The target is a Filamin-A-like protein.

Target sequence: MPVFHSDASKVSSKGLGLKKAHPGRQNNFTINASQAGGNILYVGVYGPKGPCDEVSIKHIGHYNYNVNYVIKERGEHCLIVKWGEEHIPGSPFKVTT

Starting minibinder: DDSGPVEILYPVIAFVGMGLLKVTLNVKDPNVSRERIERAALRVLSRFSEYRGRRFRLRSIKKERDEDTGSYYYDVLFELLQ

Computed backbone of the complex, before any changes:
Amino acid sequence: MPVFHSDASKVSSKGLGLKKAHPGRQNNFTINASQAGGNILYVGVYGPKGPCDEVSIKHIGHYNYNVNYVIKERGEHCLIVKWGEEHIPGSPFKVTT
Amino acid sequence: DDSGPVEILYPVIAFVGMGLLKVTLNVKDPNVSRERIERAALRVLSRFSEYRGRRFRLRSIKKERDEDTGSYYYDVLFELLQ
Repeated sequence: MPVFHSDASKVSSKGLGLKKAHPGRQNNFTINASQAGGNILYVGVYGPKGPCDEVSIKHIGHYNYNVNYVIKERGEHCLIVKWGEEHIPGSPFKVTT
Repeated sequence: DDSGPVEILYPVIAFVGMGLLKVTLNVKDPNVSRERIERAALRVLSRFSEYRGRRFRLRSIKKERDEDTGSYYYDVLFELLQ
């Protein structure tokens, strides 16, 4: 069976986009899973009226990912980041505007 | 198993709307048929228990170029039907 051998607790994250977002602008954070074993990165950004439709995830080498998102609404957003089916440390992130 | 010429690197999933999922596939060979790209994206989703056995409607496949590296990737947008 296709079972990933990885540890989501070994995934690190950084960037202002994990804490604060500006409506109408790109908001950014990075994910480093180089110590976690191979898996699939999952990102969802949820605002007061539902999911954000502008999320871009790019692999930038050695299991590092650059994530950009754009929100359209003010108010607290929830940022879900998973390595495979498990939340990384800090997820779910509360993002203020 | 025809895992053939489509070599997918570092797949990612973004939840991008009510019942909408975007699967991003990085490919070494940018000359891949739409059918093979769709199948590869569905295989990525099937590795998740939440999506395994679920039905999806293909909404779009967009071939994109990374302006920084010049490499190609595909954004595959699905609607989750059930």

All structures and binding changes described here are computed predictions, and none comes from a lab measurement.

The first mutant carries M18→P in a binder loop and is predicted to strengthen binding. M18 only grazes target P51, whereas proline packs against it. The rigid ring may also steady the loop. This mutant becomes the working design.

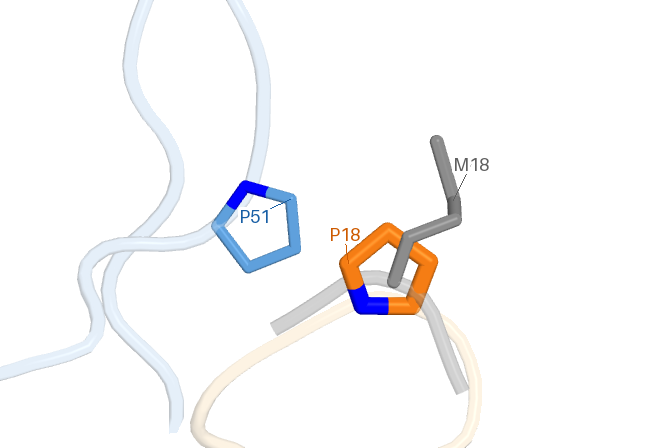
Binder M18→P beside target P51, with the old side chain in gray, the new one in orange and the target in blue. Only one of the repeated predictions is pictured each time, with dashes for its possible hydrogen bonds; the discussion ignores those that don't recur across predictions.

Y10→D, in the binder's first strand, is paired with P18→L, and predicted affinity falls sharply. Y10 lies against target H59 and Y63; aspartate hydrogen-bonds to H59 and still packs there, but loses Y63. Leucine keeps the contact with target P51, while binder V12 loses target L41. Removing the aromatic ring is a plausible cost, though it cannot be separated from removing the proline. Neither substitution is kept.

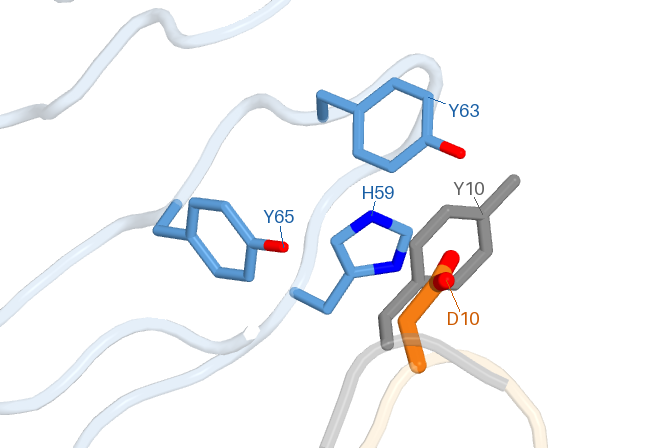
Binder Y10→D with target H59, Y63 and Y65.

With Y10→F alone, predicted affinity holds about level. Phenylalanine covers target H59 and Y63 as tyrosine does, which suggests that the hydroxyl adds little. The working design retains Y10.

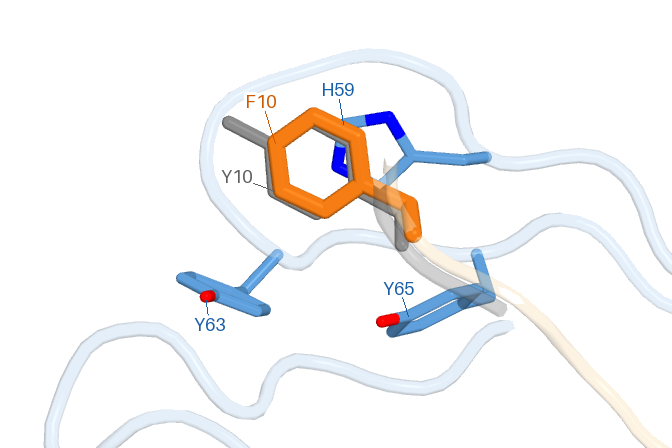
Binder Y10→F with target H59, Y63 and Y65.

V16→Y, farther along the same strand, is predicted to weaken binding greatly. Valine rests on target D53, and tyrosine reaches both D53 and V55. The added contact does not explain the loss; the large ring may be hard to accommodate where valine fits. V16 stays.

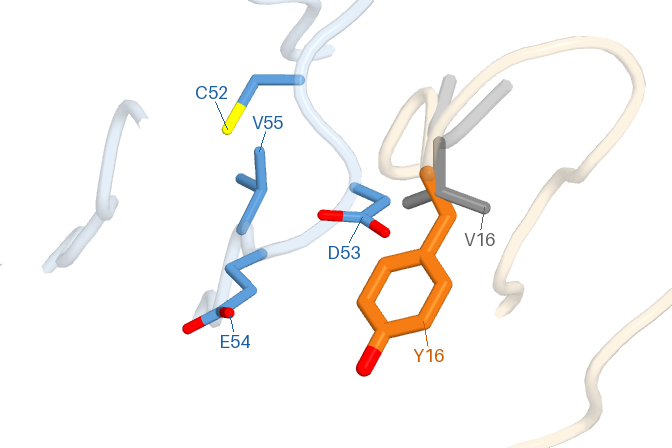
Binder V16→Y with target C52, D53, E54 and V55.

Combining F15→R with V16→P brings a steep fall in predicted affinity. Arginine preserves the backbone hydrogen bond to target V43, but trades phenylalanine's packing on target Y46 and P51 for Y42. Proline only brushes target C52 and D53, where valine sat against D53. A charge on a largely nonpolar surface and a proline in a strand could each be costly, and the pair is dropped.

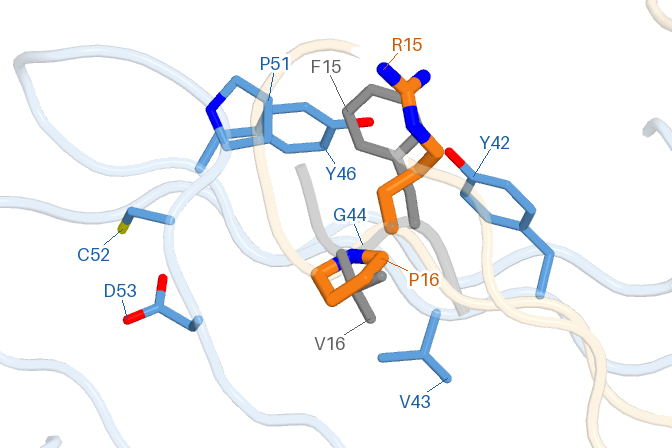
Binder F15→R and V16→P with target Y42, V43, G44, Y46, P51, C52 and D53.

R47→E in the binder's first helix, together with E50→P in the following loop, is predicted to weaken binding. Position 47 shifts from target F4 to P2, and position 50 gives up a faint contact with target E85. Binder F48 also loses target I40. The first strand gains contacts, including a backbone hydrogen bond from binder P11 to target L41, but these apparently do not make up for the disturbance around the helix. Both substitutions are left behind.

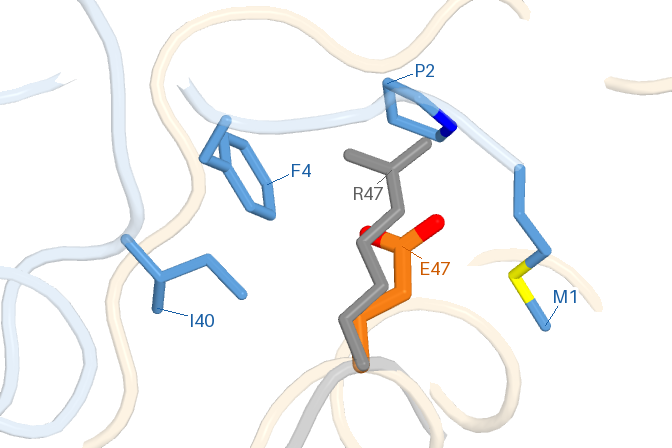
Binder R47→E with target M1, P2, F4 and I40.

Predicted affinity rises with V12→S in the first strand. Valine touches target L41, I57 and Y65, while serine touches just L41 and I57. Binder Y10 now reaches target Y65, binder P11 forms the backbone hydrogen bond with target L41, and binder F48 picks up target Y42. A smaller side chain may let the strand settle closer, even though this patch is hydrophobic. S12 joins P18 in the working design.

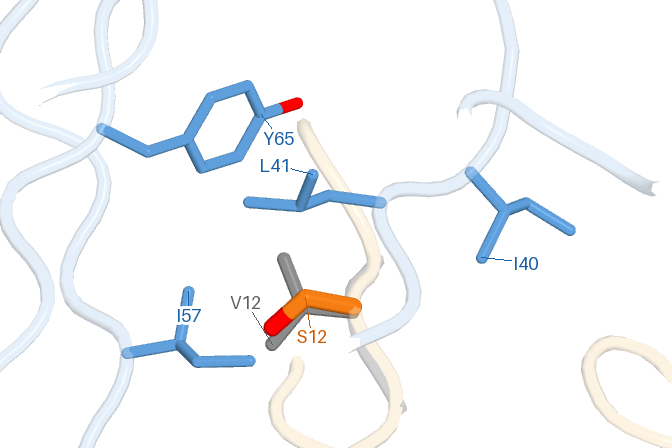
Binder V12→S with target I40, L41, I57 and Y65.

The mutant with Y10→L and I13→Y is predicted to bind much more weakly. Both residues keep their partners: target H59, Y63 and Y65 for leucine, and target I40 and Y42 for tyrosine, along with backbone bonds to L41 and V43. The losses appear farther along, where binder F15 gives up its bond to target V43 and its packing on Y46, and binder P18 leaves target P51. Extra bulk at 13 might lever the strand away, but the leucine could also contribute. Neither is carried forward.

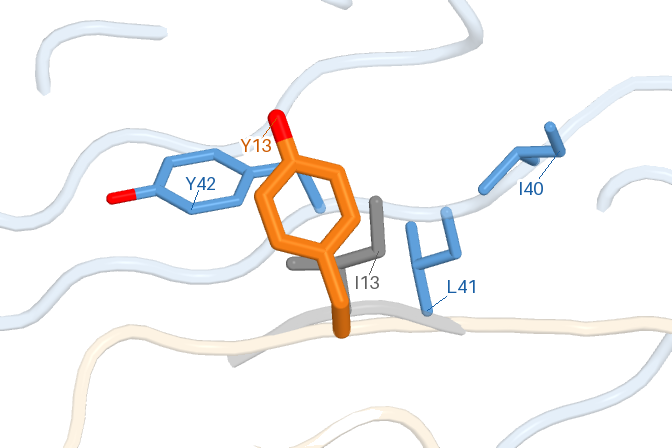
Binder I13→Y with target I40, L41 and Y42.

D66→Q, in the binder's third strand, leaves predicted affinity essentially unchanged. Aspartate packs against target K58 and forms a salt bridge with it; glutamine instead hydrogen-bonds to the backbone of target H59. One polar contact seems to serve as well as the other, and D66 remains.

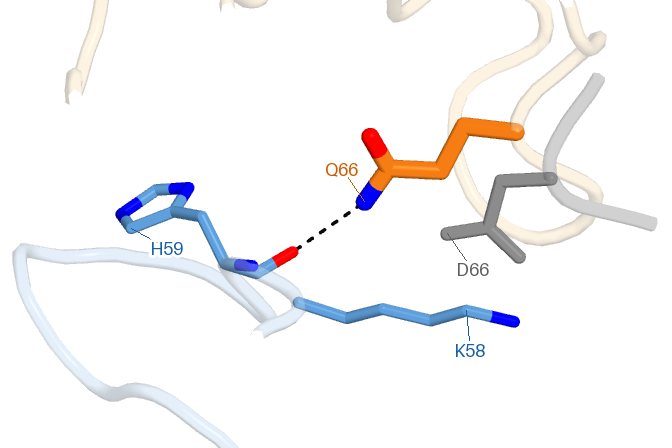
Binder D66→Q with target K58 and H59.

S12→A makes little difference to predicted binding. Alanine contacts target L41 and I57 just as serine does, so serine's advantage over valine probably comes from its size rather than its hydroxyl. The working design keeps serine.

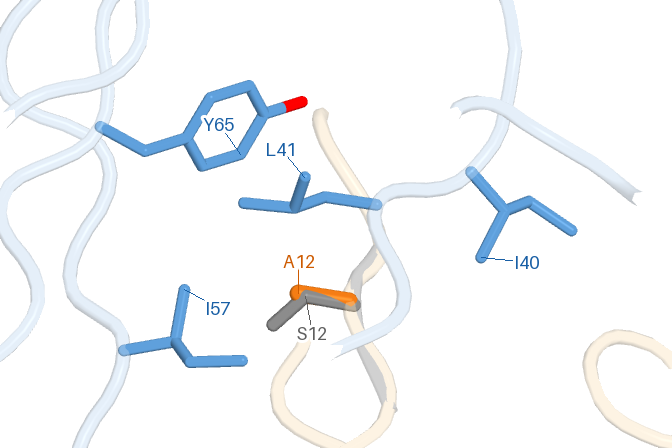
Binder S12→A with target I40, L41, I57 and Y65.

For R47→M, the predicted affinity is about the same. In the working design, arginine lies against target M1, F4 and I40, and methionine lies against P2, F4 and I40. A long side chain seems able to do this packing without a positive charge. The substitution is not adopted.

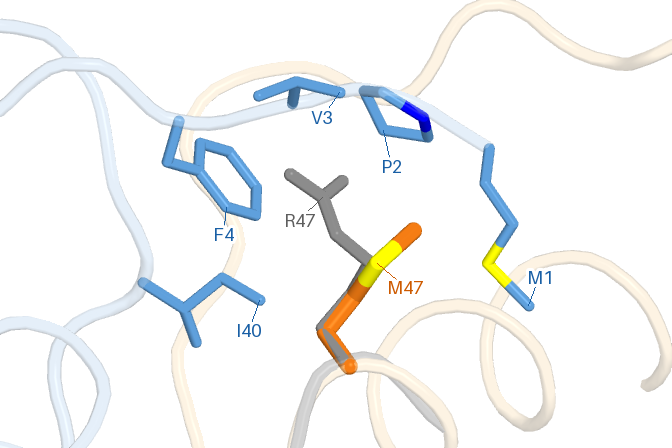
Binder R47→M with target M1, P2, V3, F4 and I40.

S49→P, in the loop after the helix, is predicted to weaken binding. Serine hydrogen-bonds to target E85 through both its backbone and its side chain. Proline has neither an amide hydrogen nor a hydroxyl and merely rests against E85, while binder F48 loses target Y42. The missing hydrogen bonds are the likely cause, and S49 stays.

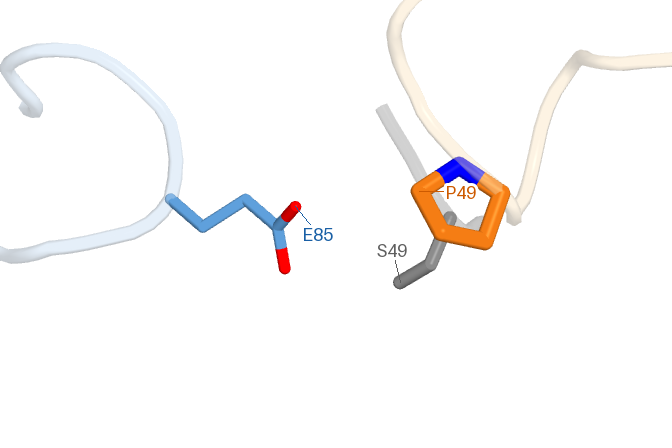
Binder S49→P with target E85.

When A14→P in the first strand is combined with K22→E in the second, predicted affinity falls a long way. Proline adds target I57 to alanine's contact with V55, but glutamate loses lysine's hydrogen bond to the V55 backbone and finds no stable partner. Binder F15 gains target Y42, while binder Y10 and F48 lose target Y65 and Y42, respectively. Strand distortion, the lost bond or both could be responsible. The pair is discarded.

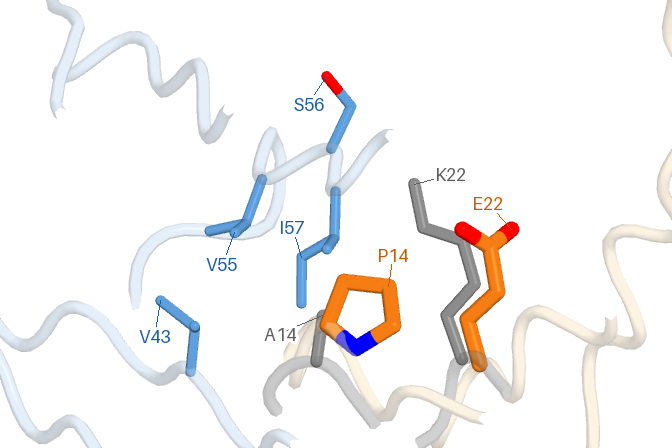
Binder A14→P and K22→E with target V43, V55, S56 and I57.

S49→H is predicted to leave binding much as it is. Histidine keeps both kinds of hydrogen bond to target E85 and adds some packing. Set beside the proline result, this suggests that hydrogen bonding matters more here than side-chain size. Serine is retained.

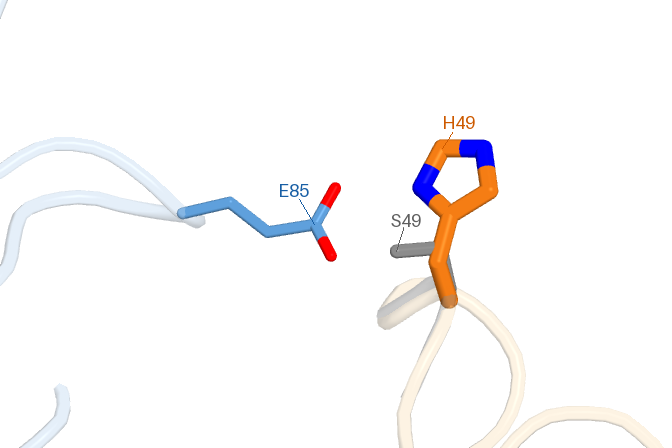
Binder S49→H with target E85.

P11→V, in the first strand, lowers predicted affinity. Valine keeps proline's packing on target I40 and its backbone bond with L41, so the local contacts offer no explanation. Elsewhere, binder Y10, R47 and F48 lose target Y65, I40 and Y42, respectively, perhaps because the binder sits a little differently. The working design is unchanged.

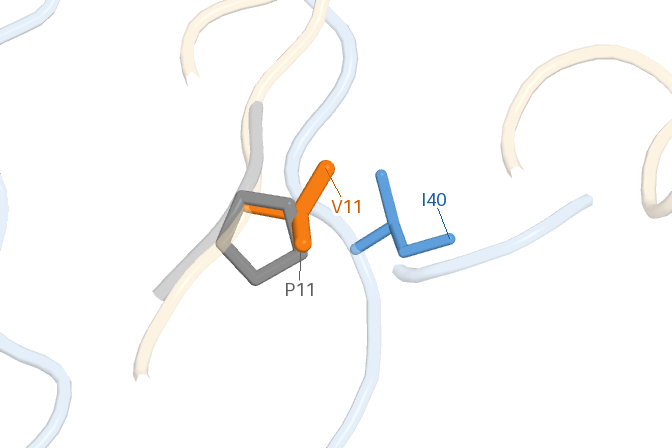
Binder P11→V with target I40.

Together, P11→K and F15→V are predicted to strengthen binding. Lysine makes the same contacts with target I40 and L41 as proline. Valine keeps the backbone bond to target V43 and the packing on Y46 and P51, and adds Y42 and G44. Binder A14 gains target I57, and binder Y51 packs on target Y42 and hydrogen-bonds to it, although binder Y10 loses target Y65 and binder D66 no longer packs on target K58. A compact, strand-favoring valine may fit more closely over the glycine, but neither substitution is tested alone, so the credit belongs to the pair. Both enter the working design.

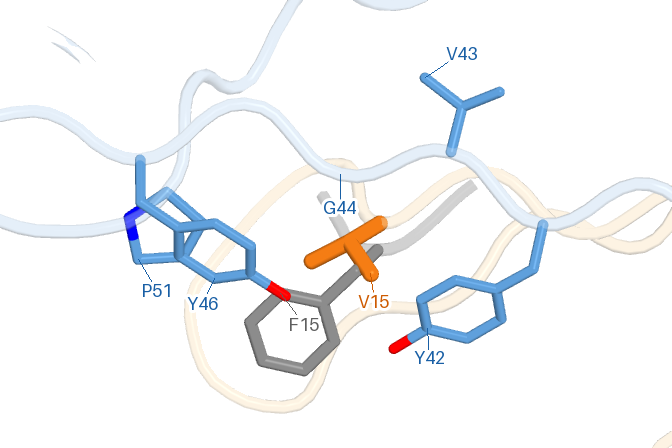
Binder F15→V with target Y42, V43, G44, Y46 and P51.

Predicted affinity falls with Y51→R in the loop after the helix. Arginine, like tyrosine, packs on target Y42 and hydrogen-bonds to it, so the contacts alone do not account for the change. A rigid aromatic ring may suit Y42 better than a flexible, charged chain. Y51 is kept.

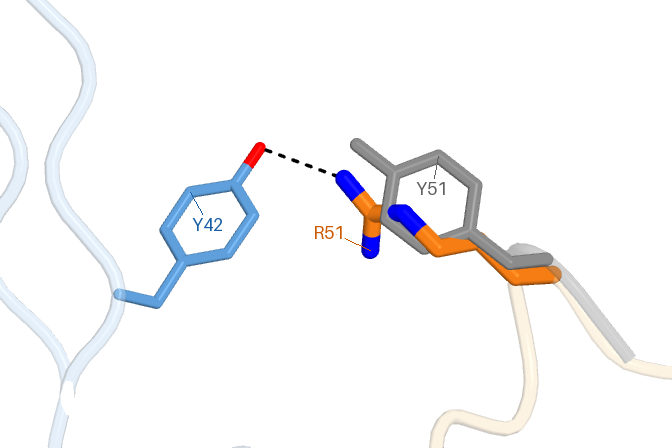
Binder Y51→R with target Y42.

V32→A in a loop and F78→L in the fourth strand have no appreciable effect on predicted binding. Neither binder position makes a lasting contact with the target before or after, which fits the neutral result. They are not carried forward.

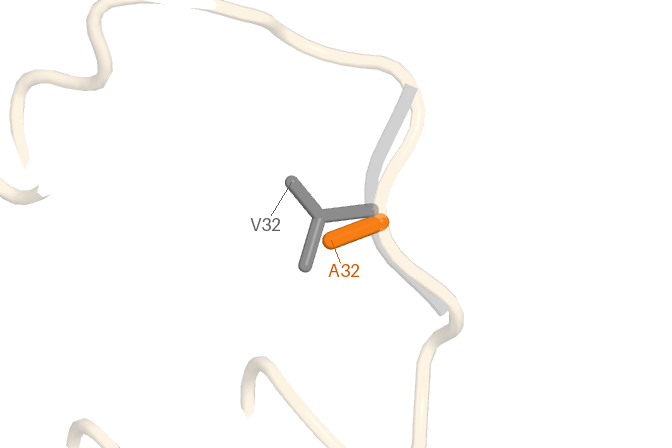
Binder V32→A, with no target residue near enough to draw.

The best design overall carries P11→K, V12→S, F15→V and M18→P. It is predicted to bind far more strongly than the starting minibinder, and its interface is modelled with confidence.

Final sequence: DDSGPVEILYKSIAVVGPGLLKVTLNVKDPNVSRERIERAALRVLSRFSEYRGRRFRLRSIKKERDEDTGSYYYDVLFELLQ

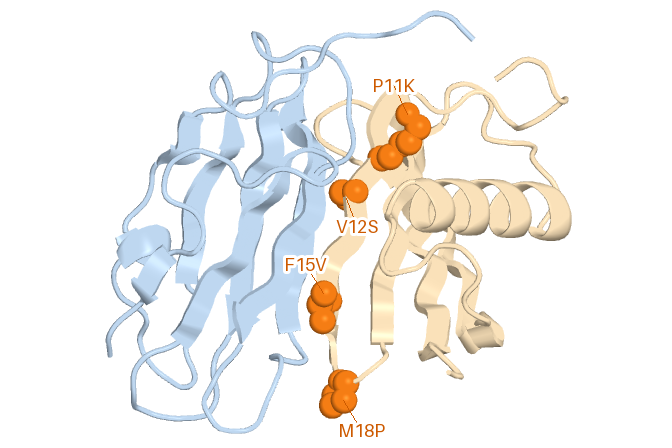
The final complex, with the target in pale blue, the binder in pale orange and the side chains that differ from the start as orange spheres.

Against this target, the predictions favor a binder strand whose positions 11, 13 and 15 pair through their backbones with target L41 and V43. Along it, they favor tyrosine or phenylalanine at 10 against target H59 and Y63, a small serine or alanine at 12 against L41 and I57, and isoleucine at 13 over I40 and Y42. Alanine at 14 lies against target V55 and I57, while valine at 15, favored in combination with lysine at 11, covers Y42, G44, Y46 and P51. Valine is preferred to tyrosine at 16, and proline to methionine at 18, beside target P51.

Beyond that strand, the favored design keeps binder K22 bonded to the backbone of target V55, and binder V44, F48 and a long side chain at 47 packed around target I40. Position 49 does best with a hydrogen-bond donor for target E85, and position 51 with tyrosine against target Y42.

The predictions disfavor valine at binder position 11, tyrosine at 16, proline at 49 and arginine at 51. Aspartate or leucine at 10, tyrosine at 13, proline at 14, 16 or 50, arginine at 15, leucine at 18 and glutamate at 22 or 47 also call for caution, although each appears only in a double mutant with lower predicted affinity.